# Mutating a nanobody against a Bacteroidota MPN domain-containing protein

Target, an MPN domain-containing protein from Bacteroidota: MDKKNIRQSKDVADHLKYLLQFESRELFMVLLLNQANKVIHEEILSEGGITGTVADPRIIFKLALSHEATGFIICHNHPSGQLKPSNMDDVLTEKIKKGAAYFDIKLIDHLIVSTEGYYSYAEQSLNW

Starting binder, a nanobody (VHH): QVQLVESGGGLVQAGGSLRLSCAASGYTFDDYLMGWFRQAPGKEREGVAAMTDDGSYTLYADSVKGRFTISRDKGKNTVYLQMDSLKPEDTATYYCAALDLLSTSPDFLHWGQGTQVTVSS

Modelled complex:
């Protein structure tokens, strides 16, 4: 993915679904992008435990800043197959979006992937 | 509940300096993303400076680069904005904001009341 320009949520979702859909634990990934929407870094930030592990936002911003990213995509899988975000997913998403704005970095999307498909916050929110 | 109190604003001549302070209470400061924002009358609030939770990275608006410095004192739970070489265009109400990076509560973003900075020509 790190040499491909990102133009649509489906392109990213297909890649991440291929990587994550059969994982038995929740994995949380970040994709860092430059101004040309080229993926410059991919990293798994956390592996889930029994009760859904959420990526540490402190790591996300420092990782993005250290790579001089101008945008990023976060993604996690739901091993259950469920695509609907949890309440905790919603709070994390809003927090990361607001925090990224402090550093003039854009949260481009938050994707949830499973064997059933994907959910995109950017596609499903009218005021993303 | 986190409470933020700004101080240090005032009237200053162009070319002068001010140091704003933002004191926090309620939580340890180590888990907060800190920022300074400003809003002039009739304009939208804009970011001025930001700092990661551990201070390892900072960002400044282009209009203030080289003149403003964000810093923190973890022992006092206080964030500062040192403003040097002030210009009339810097006239605004300055706000500090704290974003709780580890909270699971939807009430993760806190703002101070603001402090006025007026730069005369």
């Amino acid at each position: 993915m790190d040499k491909k320009n990102i133009r649509q949520s489906k392109d990213v979702a297909d890649h991440l679904k291929y990587l994550l859909q059969f994982e038995s634990r929740e994995l949380f990934m970040v994709l860092l992008l430059n101004q040309a929407n080229k993926v410059i870094h991919e990293e798994i930030l956390s592996e889930g435990g029994i009760t859904g592990t959420v990526a540490d936002p402190r790591i996300i911003f420092k990782l993005a800043l250290s790579h001089e990213a101008t945008g990023f995509i976060i993604c996690h899988n739901h091993p259950s197959g469920q695509l609907k975000p949890s309440n905790m997913d919603d709070v994390l998403t809003e927090k990361i979006k607001k925090g990224a704005a402090y550093f003039d970095i854009k949260l481009i999307d938050h994707l949830i992937v499973s064997t059933e498909g994907y959910y995109s916050y950017a596609e499903q929110s009218l005021n993303w | 509940q986190v409470q933020l109190v700004e101080s240090g604003g005032g009237l200053v001549q162009a070319g002068g300096s001010l140091r704003l302070s933002c004191a926090a209470s309620g939580y340890t400061f180590d888990d907060y993303l800190m920022g300074w924002f400003r809003q002039a009358p009739g304009k939208e609030r804009e970011g001025v400076a930001a700092m990661t939770d551990d201070g390892s990275y900072t960002l400044y608006a282009d209009s203030v680069k080289g003149r403003f410095t964000i810093s923190r004192d973890k022992g006092k739970n206080t964030v500062y904005l040192q403003m040097d070489s002030l210009k009339p265009e810097d006239t605004a109400t300055y706000y500090c904001a704290a974003l709780d990076l580890l909270s699971t509560s939807p009430d993760f973003l806190h703002w101070g009341q603001g402090t006025q900075v007026t730069v005369s020509s």

The site is mostly helical. One stretch of the target presents Pro57, Arg58, Phe61, Lys62, Leu65 and Ser66, and another presents Val91, Glu94, Lys95, Lys98, Gly99, Tyr102 and Phe103, with Asp56 and Asp104 in adjoining loops. Numbering runs sequentially along each chain, not by an antibody scheme.

All structures here are predicted, and every outcome comes from scoring their interfaces rather than from measurement.

## L101V

Shortening Leu101 in CDR3 to valine is predicted to weaken binding, so the starting design remains the running best. Leucine lies against target Arg58 and Phe61. Valine keeps Arg58 and a backbone hydrogen bond to target Lys95, but trades Phe61 for Pro57. Losing the aromatic ring may be the cost, although neighboring contacts also rearrange.

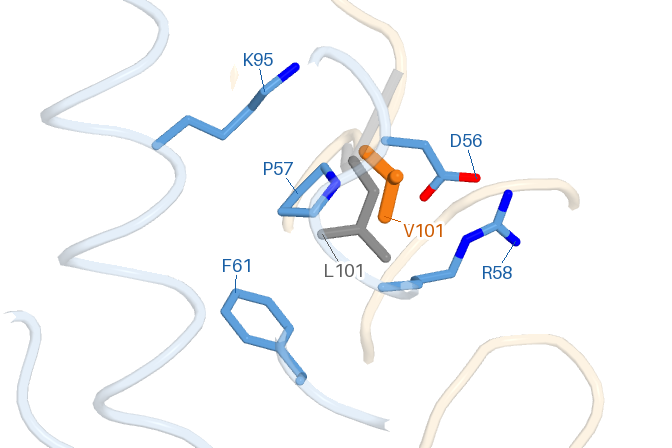
L101V, with the old side chain in gray, the new one in orange, and target residues including Pro57, Arg58 and Phe61 in blue. Each close-up shows one of several predicted models, with close polar atoms joined by dashes; the text goes by what most predictions agree on, which may be fewer bonds.

## F108I

With isoleucine replacing Phe108 in CDR3, the variant is far inferior by the score and is dropped. The phenyl ring spans target Val91, Glu94, Lys95 and Lys98, whereas the variant cannot be placed reliably. A smaller, branched side chain probably covers this helix face less well.

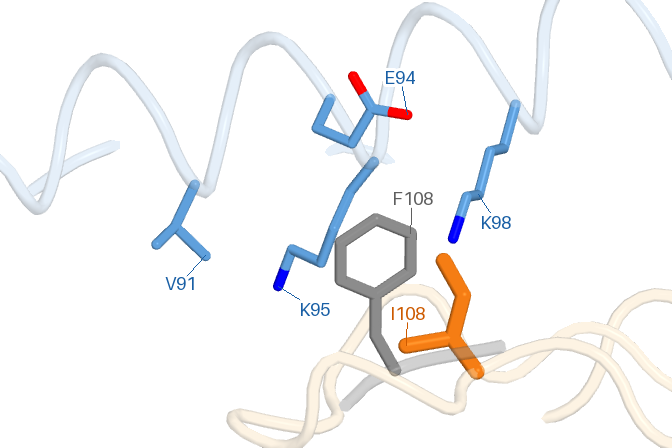
F108I beside target Val91, Glu94, Lys95 and Lys98.

## L102I

Exchanging Leu102 in CDR3 for isoleucine leaves the score about level, and leucine stays. Both isomers rest against target Arg58. Some contacts elsewhere disappear, including the backbone hydrogen bond from binder Leu101 to target Lys95, with no evident penalty.

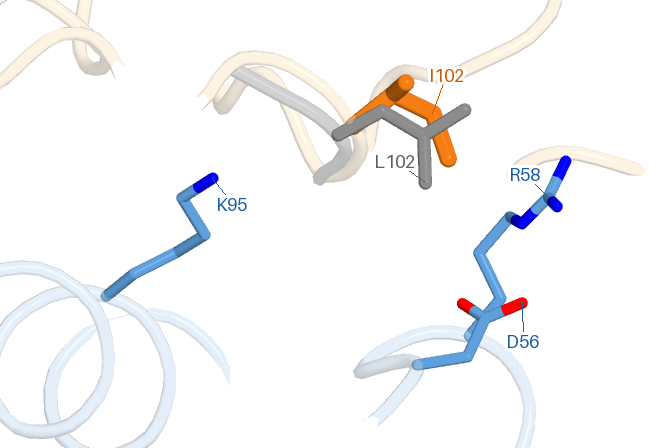
L102I with target Asp56, Arg58 and Lys95.

## L99Y

Tyrosine at CDR3 position 99 is predicted to weaken binding greatly, so Leu99 is retained. Leucine nestles among target Lys95, Lys98 and Tyr102, where the lysines' hydrocarbon stems and the ring offer nonpolar surface. The variant yields no trustworthy complex, perhaps because a rigid phenol is too bulky for this space.

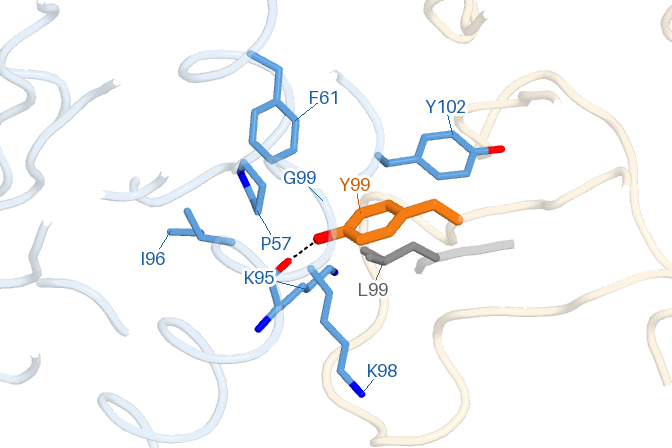
L99Y among target Phe61, Lys95, Lys98, Gly99 and Tyr102.

## L101D

The variant with aspartate at CDR3 position 101 is far inferior by the score and is set aside. Leucine's packing against target Arg58 and Phe61 gives way to an uncertain binding mode. An acid might seem suited to nearby Arg58 and Lys95, but it would probably have to shed water beside Phe61, which is costly for a charged group.

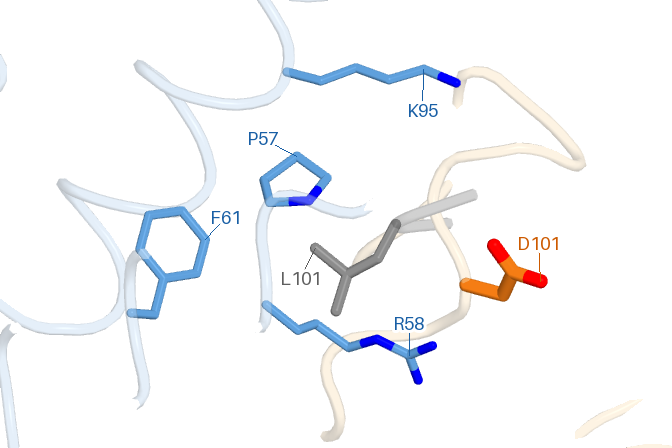
L101D near target Pro57, Arg58, Phe61 and Lys95.

## L109D

Aspartate in place of Leu109, late in CDR3, is predicted to strengthen binding, and this variant becomes the running best. Leucine only grazes target Lys98 and Tyr102, while aspartate lies against Lys98 and forms a salt bridge with it. The gain plausibly comes from adding a charge pair where little packing is sacrificed.

Elsewhere, binder Ala98 gains a backbone hydrogen bond to target Tyr102 and binder Asp31 settles against target Arg58, while binder Phe108 loses touch with target Lys98.

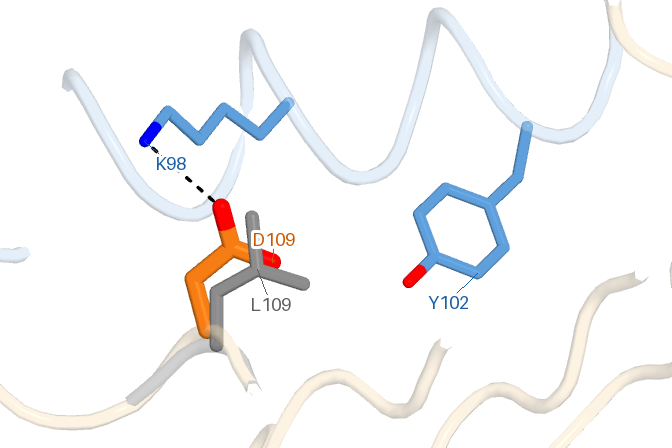
L109D beside target Lys98 and Tyr102.

## D109Y

Turning the new Asp109 into tyrosine makes the design far inferior by the score, so aspartate is carried forward. A neutral phenol cannot form the salt bridge to target Lys98, and no dependable pose emerges. Since uncharged leucine does allow a pose, the ring's bulk may matter as well as the lost charge.

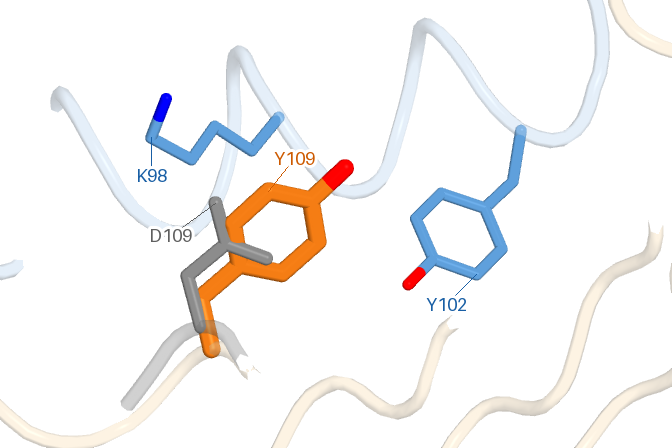
D109Y beside target Lys98 and Tyr102.

## L101E

Glutamate at CDR3 position 101 is predicted to weaken binding sharply and is not kept. In the running best, Leu101 touches target Pro57, Arg58 and Phe61; with glutamate, the nanobody's placement is unresolved. Extra reach does not rescue an acid here, which suggests that this patch favors a nonpolar partner.

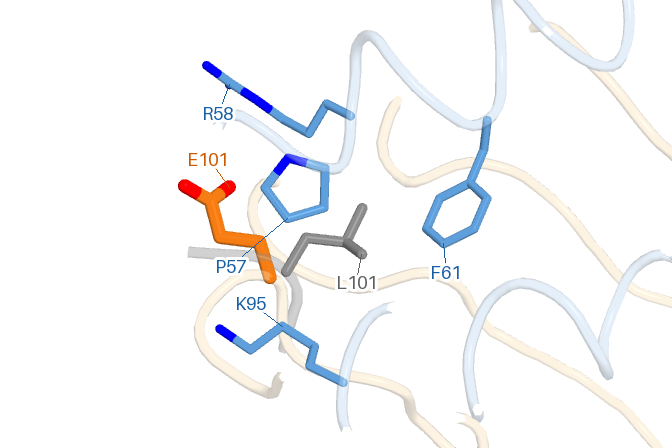
L101E, with the variant overlaid on the earlier design's pose, near target Pro57, Arg58, Phe61 and Lys95.

## L33Y

Changing Leu33 in CDR1 to tyrosine gives a variant inferior by the score, and leucine remains. Leucine meets target Phe61, Gly99, Tyr102 and Phe103. Tyrosine keeps both phenylalanines and reaches target Arg58, but loses Gly99 and Tyr102, while binder Leu99 parts from target Lys95. The larger ring apparently fits less well into the hollow that a glycine leaves among aromatic side chains.

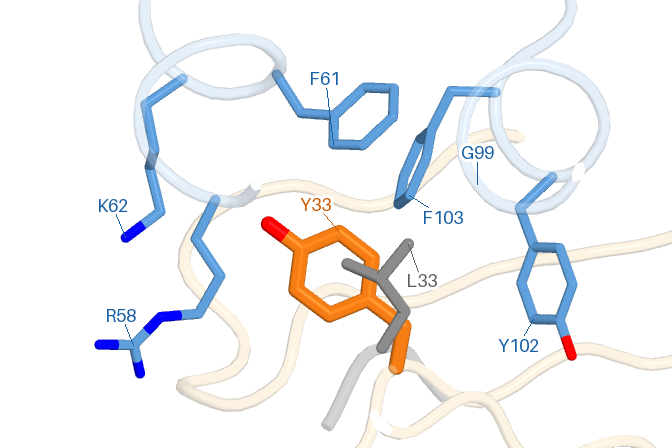
L33Y among target Arg58, Phe61, Gly99, Tyr102 and Phe103.

## L59Y

Tyrosine in place of Leu59 in CDR2 is superior by the score and joins L109D in the running best. Just before this mutation, leucine touches only target Phe103. Tyrosine keeps that contact and extends to target Asp104, with no other contact changing. Its ring likely supplies a broader surface at this edge of the aromatic patch.

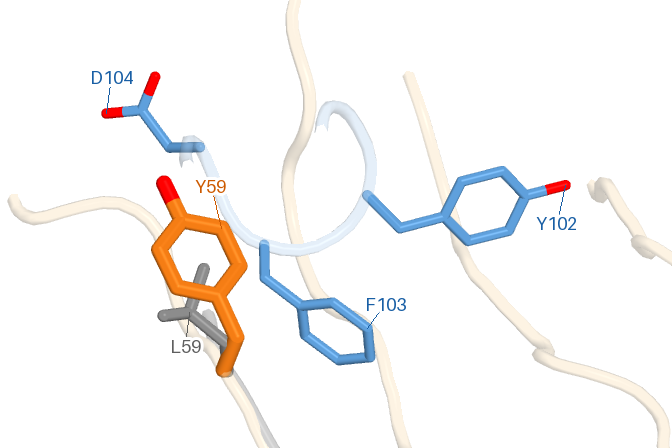
L59Y with target Tyr102, Phe103 and Asp104.

## L102I, with Tyr59 and Asp109 present

In this background, isoleucine at CDR3 position 102 leaves predicted binding essentially unchanged, and the running best stands. Contact with target Arg58 persists, and binder Leu101 again loses its backbone hydrogen bond to target Lys95. The repeat suggests that this particular bond is dispensable.

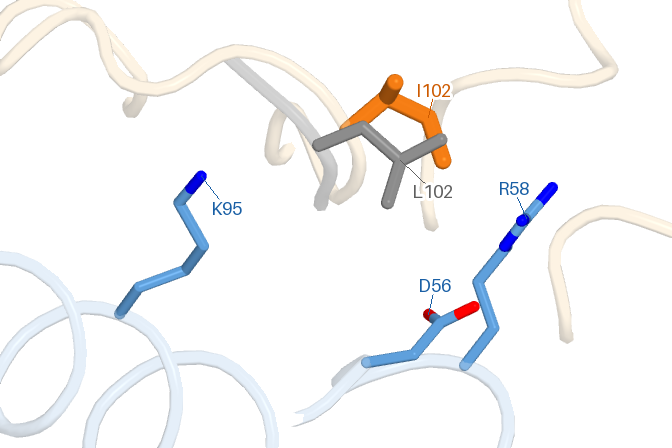
L102I near target Asp56, Arg58 and Lys95.

## Y59I+A98W+F108I

Together, these mutations in CDR2 and CDR3 are predicted to weaken binding greatly, and none is kept. Binder Ile59 holds target Phe103 but loses Asp104. Binder Trp98 merely brushes target Tyr102, without the backbone hydrogen bond that alanine makes. Binder Ile108 touches target Lys95 and Lys98 but gives up Val91 and Glu94.

Other CDR3 contacts with target Lys95 and Phe61 also vanish. F108I is a reasonable suspect given its earlier result alone, but this variant cannot apportion the loss.

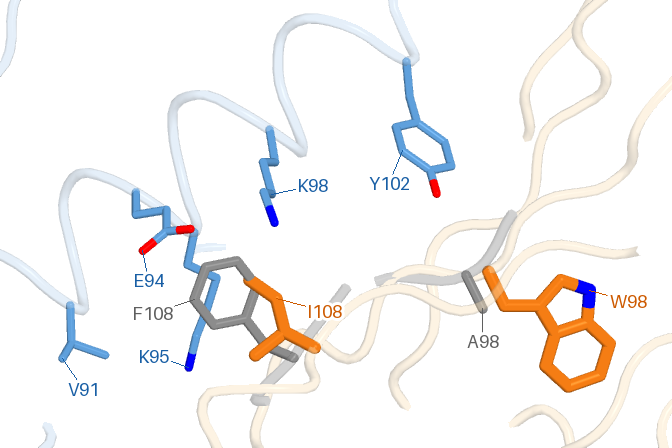
F108I and A98W with target Val91, Glu94, Lys95, Lys98 and Tyr102.

## D53E+L101V+L102I

This set of conservative mutations is superior by the score, and all three enter the running best. In CDR2, Glu53 preserves aspartate's contact with target Arg58 and its salt bridge to Lys62. In CDR3, Val101 lacks leucine's backbone hydrogen bond to target Lys95 but touches Pro57 as well as Arg58 and Phe61. Binder Ile102 stays against target Arg58, and binder Leu99 gains target Gly99.

Valine thus retains the Phe61 contact that it loses when introduced alone into the starting design. Its new surroundings may seat the loop differently, but no single mutation can take the credit. A substitution that is unfavorable alone can still belong to a favorable combination.

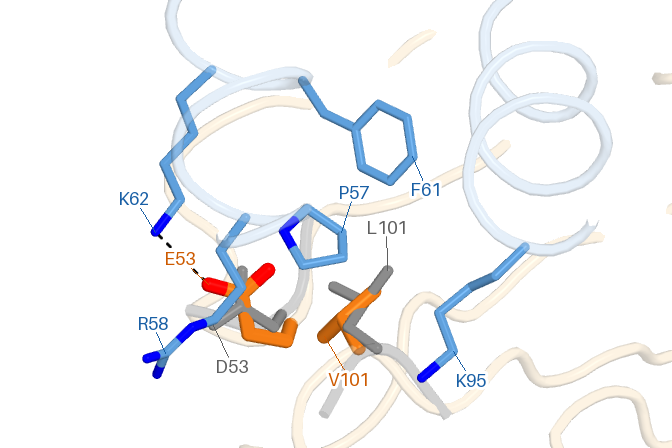
L101V and D53E with target Pro57, Arg58, Phe61, Lys62 and Lys95.

## G35R

Arginine replacing Gly35 in CDR1 is far inferior by the score, so glycine stays. Glycine sits just within reach of target Tyr102. With arginine the nanobody shifts, and the new side chain hydrogen-bonds to the backbone of target Ala122 and Ser125. Binder Ala97 and Ala98 lose target Tyr102, and binder Leu99 loses target Gly99. There is probably no room for arginine in the original arrangement, and the new bonds do not appear to compensate.

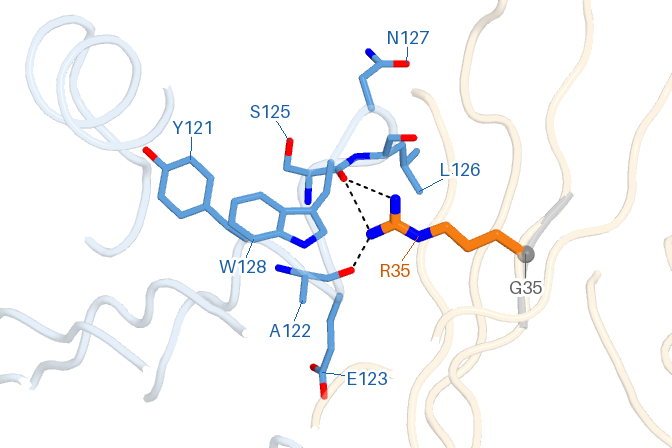
G35R, with the old binder overlaid on the new pose, near target Tyr121, Ala122, Ser125 and Trp128.

## L99N

Asparagine at CDR3 position 99 is predicted to weaken binding severely and is discarded. Leucine contacts target Lys95, Lys98, Gly99 and Tyr102, whereas the variant has no reliable placement. Asparagine is close to leucine in size, so polarity is the likely problem. Taken with L99Y, this suggests that the position needs both moderate size and nonpolar character.

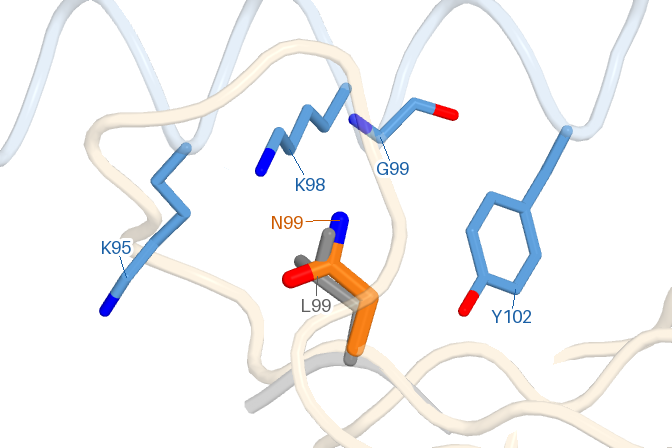
L99N, with the variant overlaid on the earlier design's pose, beside target Lys95, Lys98, Gly99 and Tyr102.

## The resulting design

The overall best carries D53E+L59Y+L101V+L102I+L109D. It is far superior to the start by the score, and its interface is predicted with confidence.

Final sequence: QVQLVESGGGLVQAGGSLRLSCAASGYTFDDYLMGWFRQAPGKEREGVAAMTEDGSYTYYADSVKGRFTISRDKGKNTVYLQMDSLKPEDTATYYCAALDVISTSPDFDHWGQGTQVTVSS

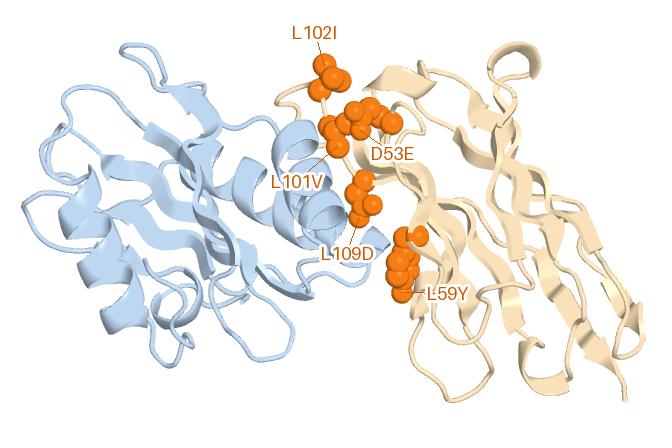
The whole final complex, with the target in pale blue, the binder in pale orange and side chains that differ from the start as orange spheres.

## What this target wants from a binder

The predictions favor a snug nonpolar center over target Phe61, Gly99, Tyr102 and Phe103. On the binder, that means leucine at 33 and 99, and an aliphatic residue at 101: leucine, or valine in the company of Glu53 and Ile102. Either leucine or isoleucine serves at 102. Aromatic side chains are favored farther out, with binder Phe108 on target Val91, Glu94 and Lys95, and binder Tyr59 on target Phe103 and Asp104.

Acids are favored where they pair with a lysine without displacing much packing. Binder Asp109 with target Lys98 is the clearest case, and binder Glu53 and Asp54 pair with target Lys62 in the final model.

The predictions argue against acids at binder position 101, asparagine at 99, tyrosine at 33, 99 or 109, isoleucine at 108, and arginine in place of the small Gly35.